# A nanobody against a GntR family regulator

The target was a GntR family transcriptional regulator from Actinomycetes, possibly a single domain of the full protein. The site in question combined its N-terminal strand and following loop with a helical patch.

Target sequence: MFVLIDPTTVTPVFTQIAESIATQIATGTVATGSRLPAAKELADSLGVNVHTVLRAYQELRDDGQVELRRGRGAVVLGVPTAEGVRVAVAQAAAEAKAAGIPIGTLLALIRKEYES

Starting nanobody: QVQLVETGGGLVQAGGSLRLSCAASGRTSSIRTMAWFRQAPGTEREFVALILSNGNPGYADSVKGRFVISRDNDKNMAYLQMNSLKSEDTAIYYCGALNYLVFFTPGIDGVIDYWGQGTQVTVSS

Structure prediction before any mutation:
């Protein structure tokens, strides 16, 4: 697992930490059942406040991607999804690839449907 | 827009010491992390050590207690002091640089923005 932050951007550091971990969970780079580093260990390594890391972990928990367990820390649950959503996303990706629709166009269509 | 040049490689007897240097040039102000990797013939490139711009180091387990990474931000240099060298330390050592602060990630060299050409370290028995 890795966490990448650029402290010079306008994006809050806790958002960058959460997005870095969430992306790796979604791609399978960080496996379901894995434990995240202790918040203090990650904070000390990156030179950031421990509360910044805790806030990122809480966002991951609130999104259903990790669980905070007594004595075990943060444990990866995976991408929170209904089976129907997973199946529909797989079909949409396959059909978009077959039709030669660029990924950026597909994401825009999904965003539009989701926000309507 | 960043060039990295490694120096200090060579032949050394087991138990000996060697110091590698990595000089960065170009747009060096964006560099947040400097790192060392190594690759022996027939193996994958493996993480050795990294150092953040704030001076925080990280090490692979295989080199902890024997290797020390440091940097001089004013000179845009990173250094790897290698002590108690073993034959298994024989490899080409690569300097890497990254525009981000990174939490320790052994075996993930795909996030490195810039690579040096490498310097050979050979440890003889």
């Amino acid at each position: 697992m890795f966490v990448l932050i650029d402290p010079t951007t306008v994006t809050p550091v806790f958002t960058q930490i959460a997005e870095s971990i969430a992306t790796q969970i979604a791609t399978g780079t960080v496996a379901t059942g894995s434990r995240l580093p202790a918040a203090k260990e990650l904070a000390d390594s990156l030179g950031v406040n421990v509360h910044t890391v805790l806030r990122a972990y809480q966002e991951l928990r609130d999104d259903g991607q990790v669980e905070l367990r007594r004595g075990r820390g943060a444990v990866v649950l995976g991408v929170p999804t209904a089976e129907g959503v997973r199946v529909a996303v797989a079909q949409a990706a396959a059909e978009a690839k077959a039709a030669g629709i660029p990924i950026g166009t597909l994401l825009a269509l999904i965003r539009k449907e989701y926000e309507s | 827009q960043v060039q990295l040049v490694e120096t200090g490689g060579g032949l050394v007897q087991a138990g000996g010491s060697l110091r590698l240097s990595c000089a960065a040039s170009g747009r060096t102000s964006s560099i947040r992390t400097m790192a060392w990797f190594r690759q022996a013939p027939g193996t994958e490139r493996e993480f050795v050590a990294l150092i953040l711009s704030n001076g925080n180091p990280g090490y692979a387990d295989s080199v902890k207690g024997r290797f020390v990474i440091s940097r001089d931000n004013d000179k845009n240099m990173a250094y790897l002091q290698m002590n108690s060298l073993k034959s298994e330390d024989t490899a080409i050592y690569y300097c890497g640089a990254l525009n981000y602060l990174v939490f320790f990630t052994p075996g993930i060299d795909g996030v490195i923005d810039y690579w040096g050409q490498g310097t050979q370290v050979t440890v003889s028995s």

Numbering is sequential along each chain, with no antibody scheme applied. The strand comprised target M1 to I5, followed by D6 and P7; the patch comprised E41, L42 and D44 to L46, flanked by loop residues P37 and G47.

All structures and binding outcomes here were computed, not measured. Each variant was built on, and compared with, the best design so far, the incumbent. The first incumbent, the starting nanobody, could not be placed confidently on the target.

## The binder's CDR3 and CDR2

V102→L + I108→Q, both in CDR3, came out behind in the prediction. Neither design had a reliable pose, so contacts could not explain the difference.

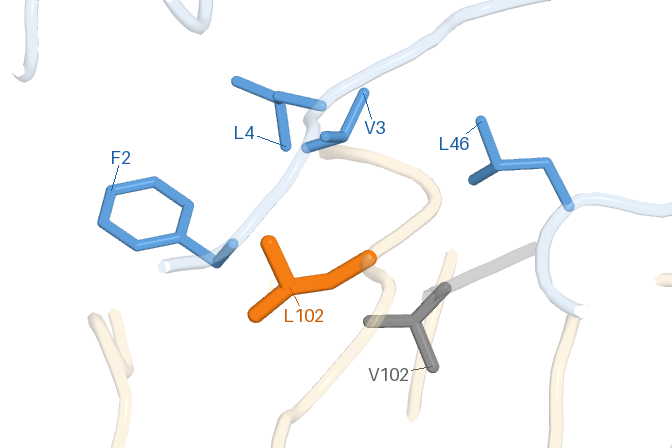
Binder V102→L near target F2, V3, L4 and L46, with the old side chain gray, the new one orange and target residues blue. Dashes in these pictures mark polar contacts in a single prediction; the description keeps to bonds found in a majority of the models.

L101→N + T105→I also fell behind. It moved a polar group from one CDR3 position to another, and the binding mode remained uncertain.

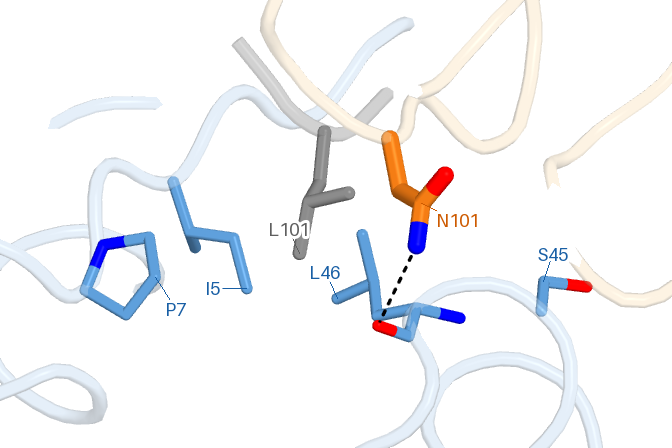
Binder L101→N with target I5, P7, S45 and L46.

With F103→Y + T105→R, the prediction was about level. Adding a hydroxyl and a positive charge to CDR3 did not settle the pose, and the starting design stayed.

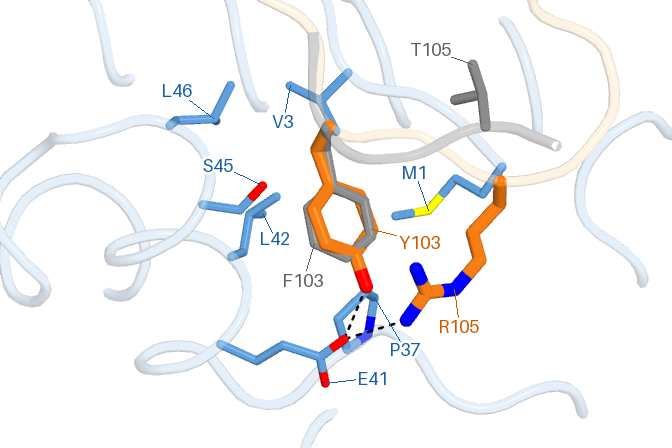
Binder F103→Y + T105→R with target M1, V3, P37, E41, L42, S45 and L46.

L52→Y + F103→M finished behind. CDR2 gained a ring and CDR3 lost one, again with no trustworthy interface to interpret.

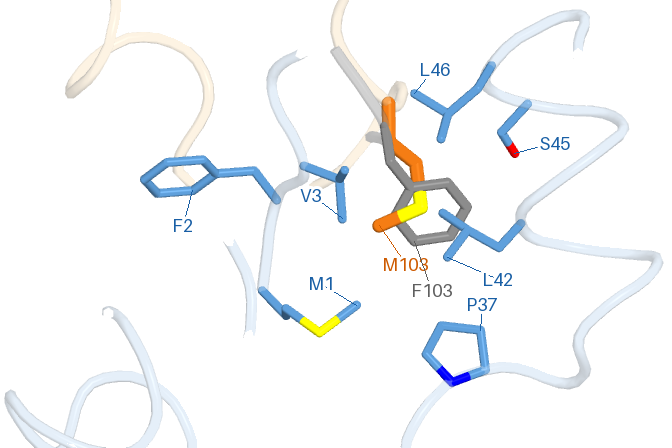
Binder F103→M with target M1, F2, V3, P37, L42, S45 and L46.

The prediction put N56→Y + I108→P behind as well. An aromatic in CDR2 and another proline in CDR3 left the placement unresolved.

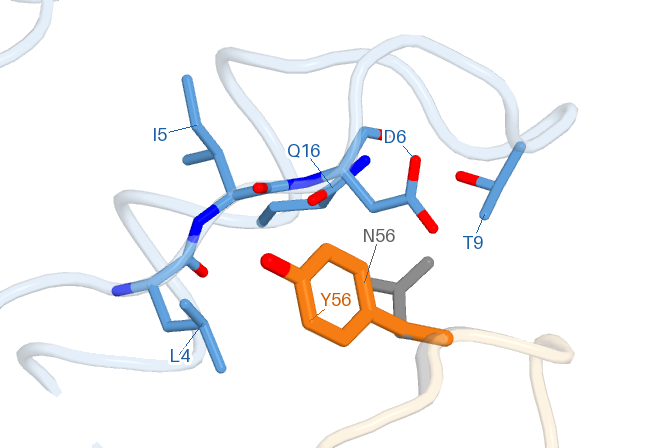
Binder N56→Y near target L4, I5, D6, T9 and Q16, with the old binder laid onto the new pose.

F104→M + P106→G, in CDR3, came out far ahead and became the incumbent. A credible pose appeared, with CDR3 running along the target's N-terminal strand. Yet M104 only grazed target M1 and F2, and G106 only M1, so the gain probably lay in loop shape. Proline restricts the backbone, and removing it may have let CDR3 pair with the strand, although this variant did not separate the two changes.

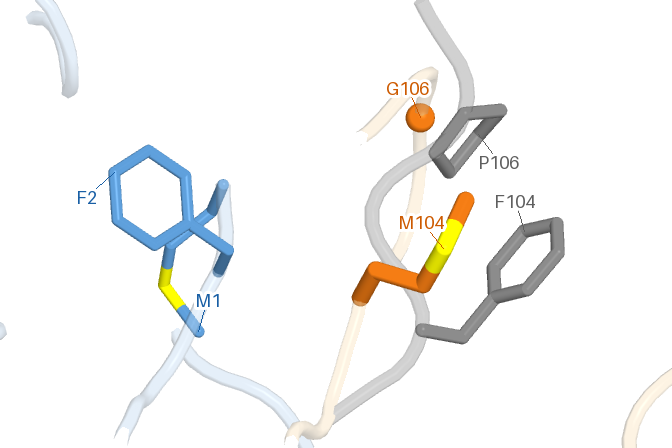
Binder F104→M + P106→G with target M1 and F2.

## The strand edge and its flanks

N56→Q + L101→N landed far behind, and the pose became uncertain again. In the incumbent, binder N56 hydrogen-bonded to the backbone of target D44 and S45, while binder L101 paired backbone to backbone with target I5 and lay against I5 and P7. Glutamine may have been too long for the first job and asparagine too polar for the second; either could account for the loss.

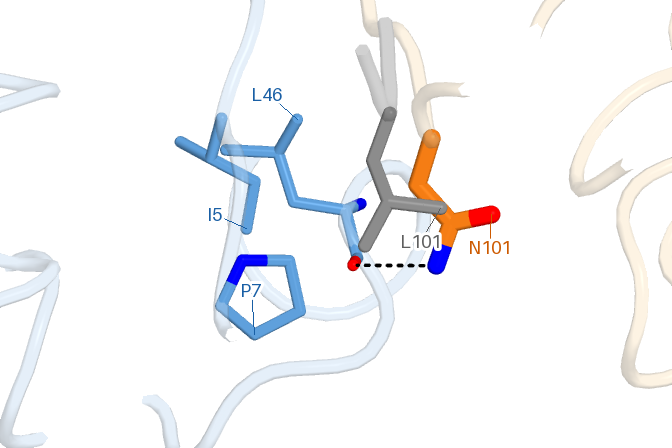
Binder L101→N with target I5, P7 and L46.

R32→L + M104→F moved ahead in the prediction, and both changes were kept. In CDR1, R32 had formed a salt bridge with target D6 and a hydrogen bond to T8; leucine simply rested against D6. The restored F104 packed against target F2, which methionine had only brushed. Aromatic packing may have outweighed the lost polar bonds, which are often worth little when exposed to water. The pose also survived the return of F104, pointing to the removal of P106 as the likelier source of the earlier gain.

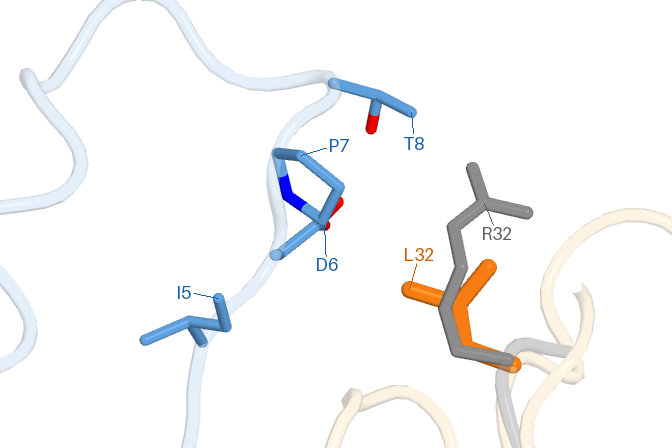
Binder R32→L with target I5, D6, P7 and T8.

N54→W + L101→M came out behind. In CDR2, tryptophan turned a glancing contact with target L46 and G47 into packing against both and against P7. M101 kept leucine's contacts, and binder F103 picked up target V3. The contacts did not explain the setback, but more of them was evidently not enough.

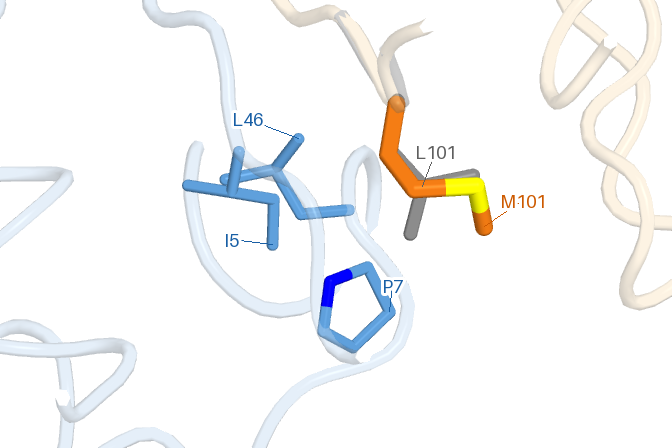
Binder L101→M with target I5, P7 and L46.

## The helical patch and the strand's side chains

F103→Y + V111→A trailed the incumbent. Binder F103 paired with the backbone of target V3 and set its ring against P37, E41, L42, S45 and L46, bridging strand and helix. Tyrosine kept all this, reached target M1 and added a hydrogen bond to E41. Meanwhile, binder V111 had covered target F2 and L4, whereas alanine reached only L4. The lost hydrophobic cover, or the cost of partly burying a hydroxyl, may have exceeded the new bond's worth.

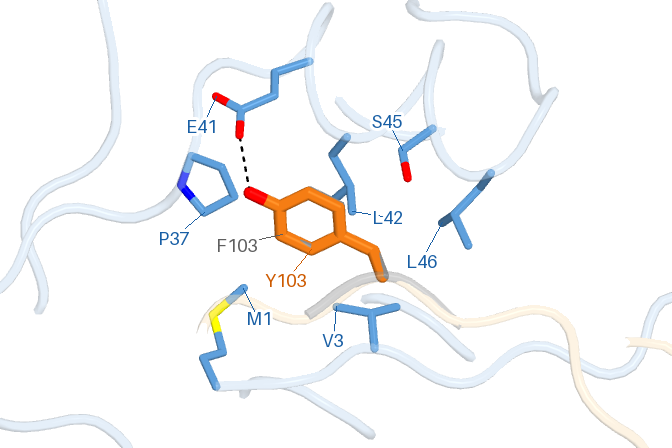
Binder F103→Y with target M1, V3, P37, E41, L42, S45 and L46.

For L98→G + L101→F, the predicted result was far behind. F101 preserved the contacts with target I5 and P7, and binder F103 gained V3. Binder L98 had only skimmed target L4, and glycine made no consistent contact. So small a loss hardly explained the drop; glycine may have loosened the base of CDR3, or the ring at 101 may have fitted poorly.

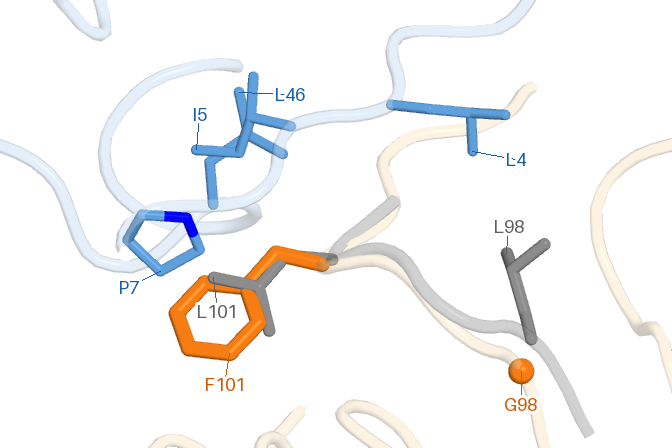
Binder L98→G + L101→F with target L4, I5, P7 and L46.

## Around the target's D6–T8 loop

L32→Y + T105→S came out behind. Tyrosine left target D6 for P7 and T8. Serine kept threonine's backbone pairing with target M1, but binder F103 lost its packing against target E41. The loops may have seated less snugly, through either the bulkier 32 or the loss of threonine's strand-favoring branch.

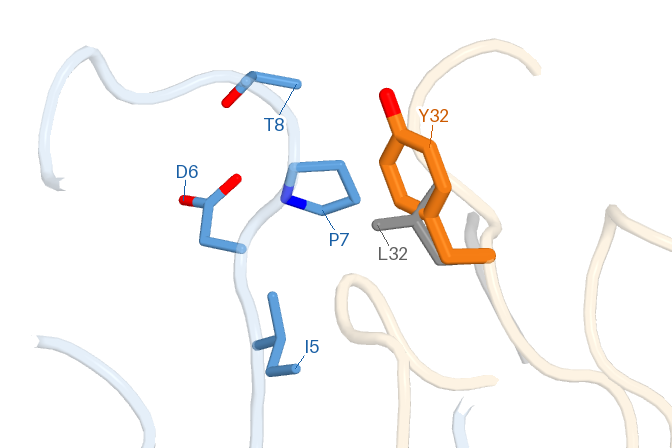
Binder L32→Y with target I5, D6, P7 and T8.

L32→Y + L101→Y likewise placed behind. Y32 made the same shift, while Y101 kept the backbone bond to target I5 but packed only against P7. Leucine seemed better shaped to cover I5 and P7 together, though Y32 could have shared the blame.

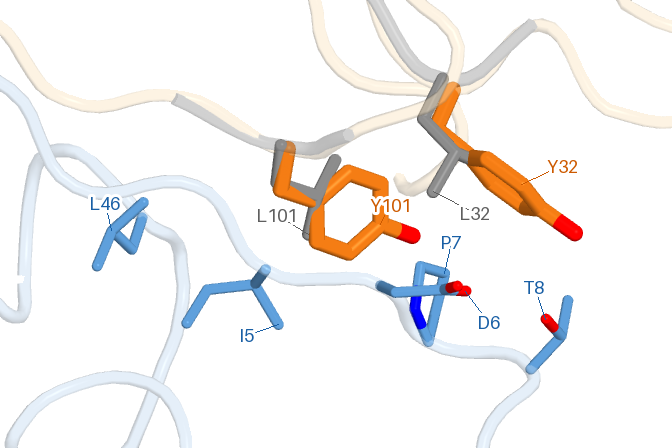
Binder L32→Y + L101→Y with target I5, D6, P7, T8 and L46.

## The target's N-terminus and helix end

L52→W + F104→W fell far behind in the prediction and had no dependable pose. Binder L52 had packed against target L46, and binder F104 against target F2. Both contacts were already hydrophobic, and one or both tryptophans were probably too large.

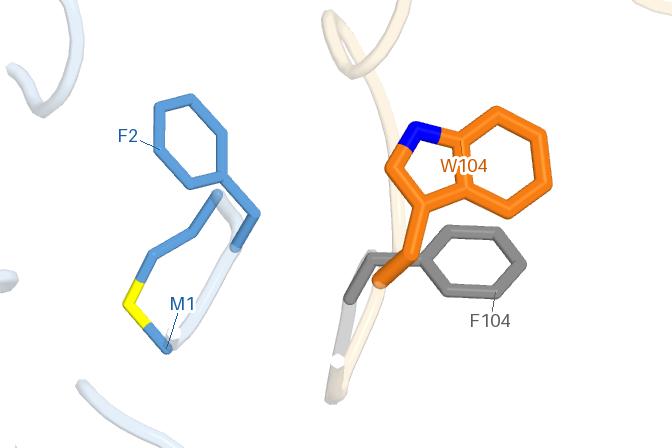
Binder F104→W with target M1 and F2.

P57→T + G106→A came out ahead and took over as incumbent. Position 57, in CDR2, made no lasting target contact before or after, and A106 lightly touched target M1 and F2 where glycine had no consistent contact. Elsewhere, binder N54 gained a hydrogen bond to the backbone of target L46, and binder F103 packed against target V3. The benefit looked indirect: losing the proline may have let CDR2 settle, and alanine may have steadied CDR3.

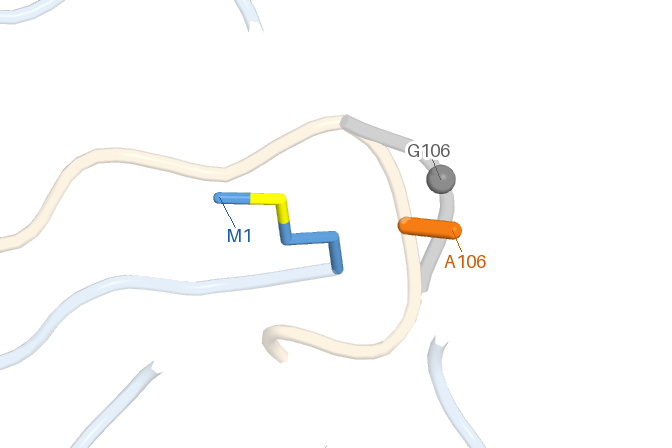
Binder G106→A with target M1.

L101→F + T105→P ended far behind. Binder T105 had made two hydrogen bonds to the backbone of target M1; proline, lacking both an amide hydrogen and a hydroxyl, only brushed M1 and F2. F101 kept its backbone bond to target I5 but packed only against P7. Binder L32 slid from target D6 to P7, and binder N54 and N56 lost their bonds to target L46 and D44. New packing of binder F103 on target I5 and binder F104 on target P37 apparently did not compensate.

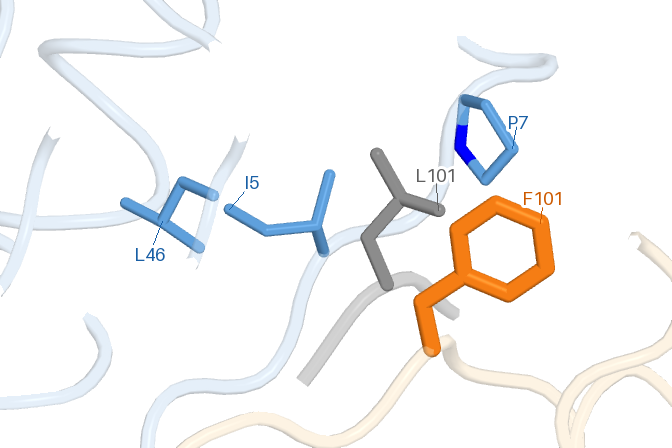
Binder L101→F with target I5, P7 and L46.

## The complex as a whole

The best design carried R32→L + P57→T + P106→A relative to the start. It came out far ahead of the starting nanobody in the prediction, with a confidently modelled interface.

Final nanobody: QVQLVETGGGLVQAGGSLRLSCAASGRTSSILTMAWFRQAPGTEREFVALILSNGNTGYADSVKGRFVISRDNDKNMAYLQMNSLKSEDTAIYYCGALNYLVFFTAGIDGVIDYWGQGTQVTVSS

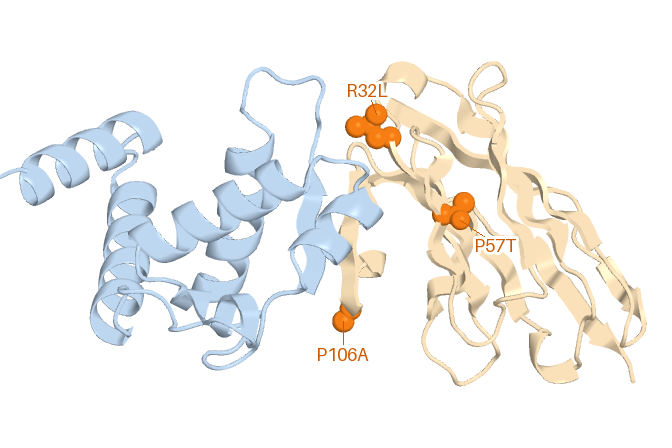
The final complex, with the target pale blue, the binder pale orange and the side chains that differ from the start as orange spheres.

## What this target wants

The predictions favored a CDR3 that extended the target's N-terminal strand, with binder L101, F103 and T105 pairing to the backbone of target I5, V3 and M1. Mostly hydrophobic side chains covered that pairing: binder Y100 on target L4 to D6, V102 on L4, F104 on F2, and V111 on F2 and L4. Leucine suited 101, phenylalanine at 103 filled the space between strand and helix, and threonine at 105 supplied an extra hydrogen bond.

On the flanks, the predictions favored leucine at binder 52 against target L46, short amides at 54 and 56 bonding to the backbone at the helix end, and leucine at 32, where a salt bridge to target D6 was dispensable.

Changes always came in pairs, so single-position preferences remain inferences. With that caveat, the predictions argued against proline at binder 105 or 106, larger rings at 32, 52, 54 and 104, any of the tested replacements for L101, and trimming L98 or V111. They favored small changes that appeared to help the loops sit against the target's backbone over bulk added for extra contact.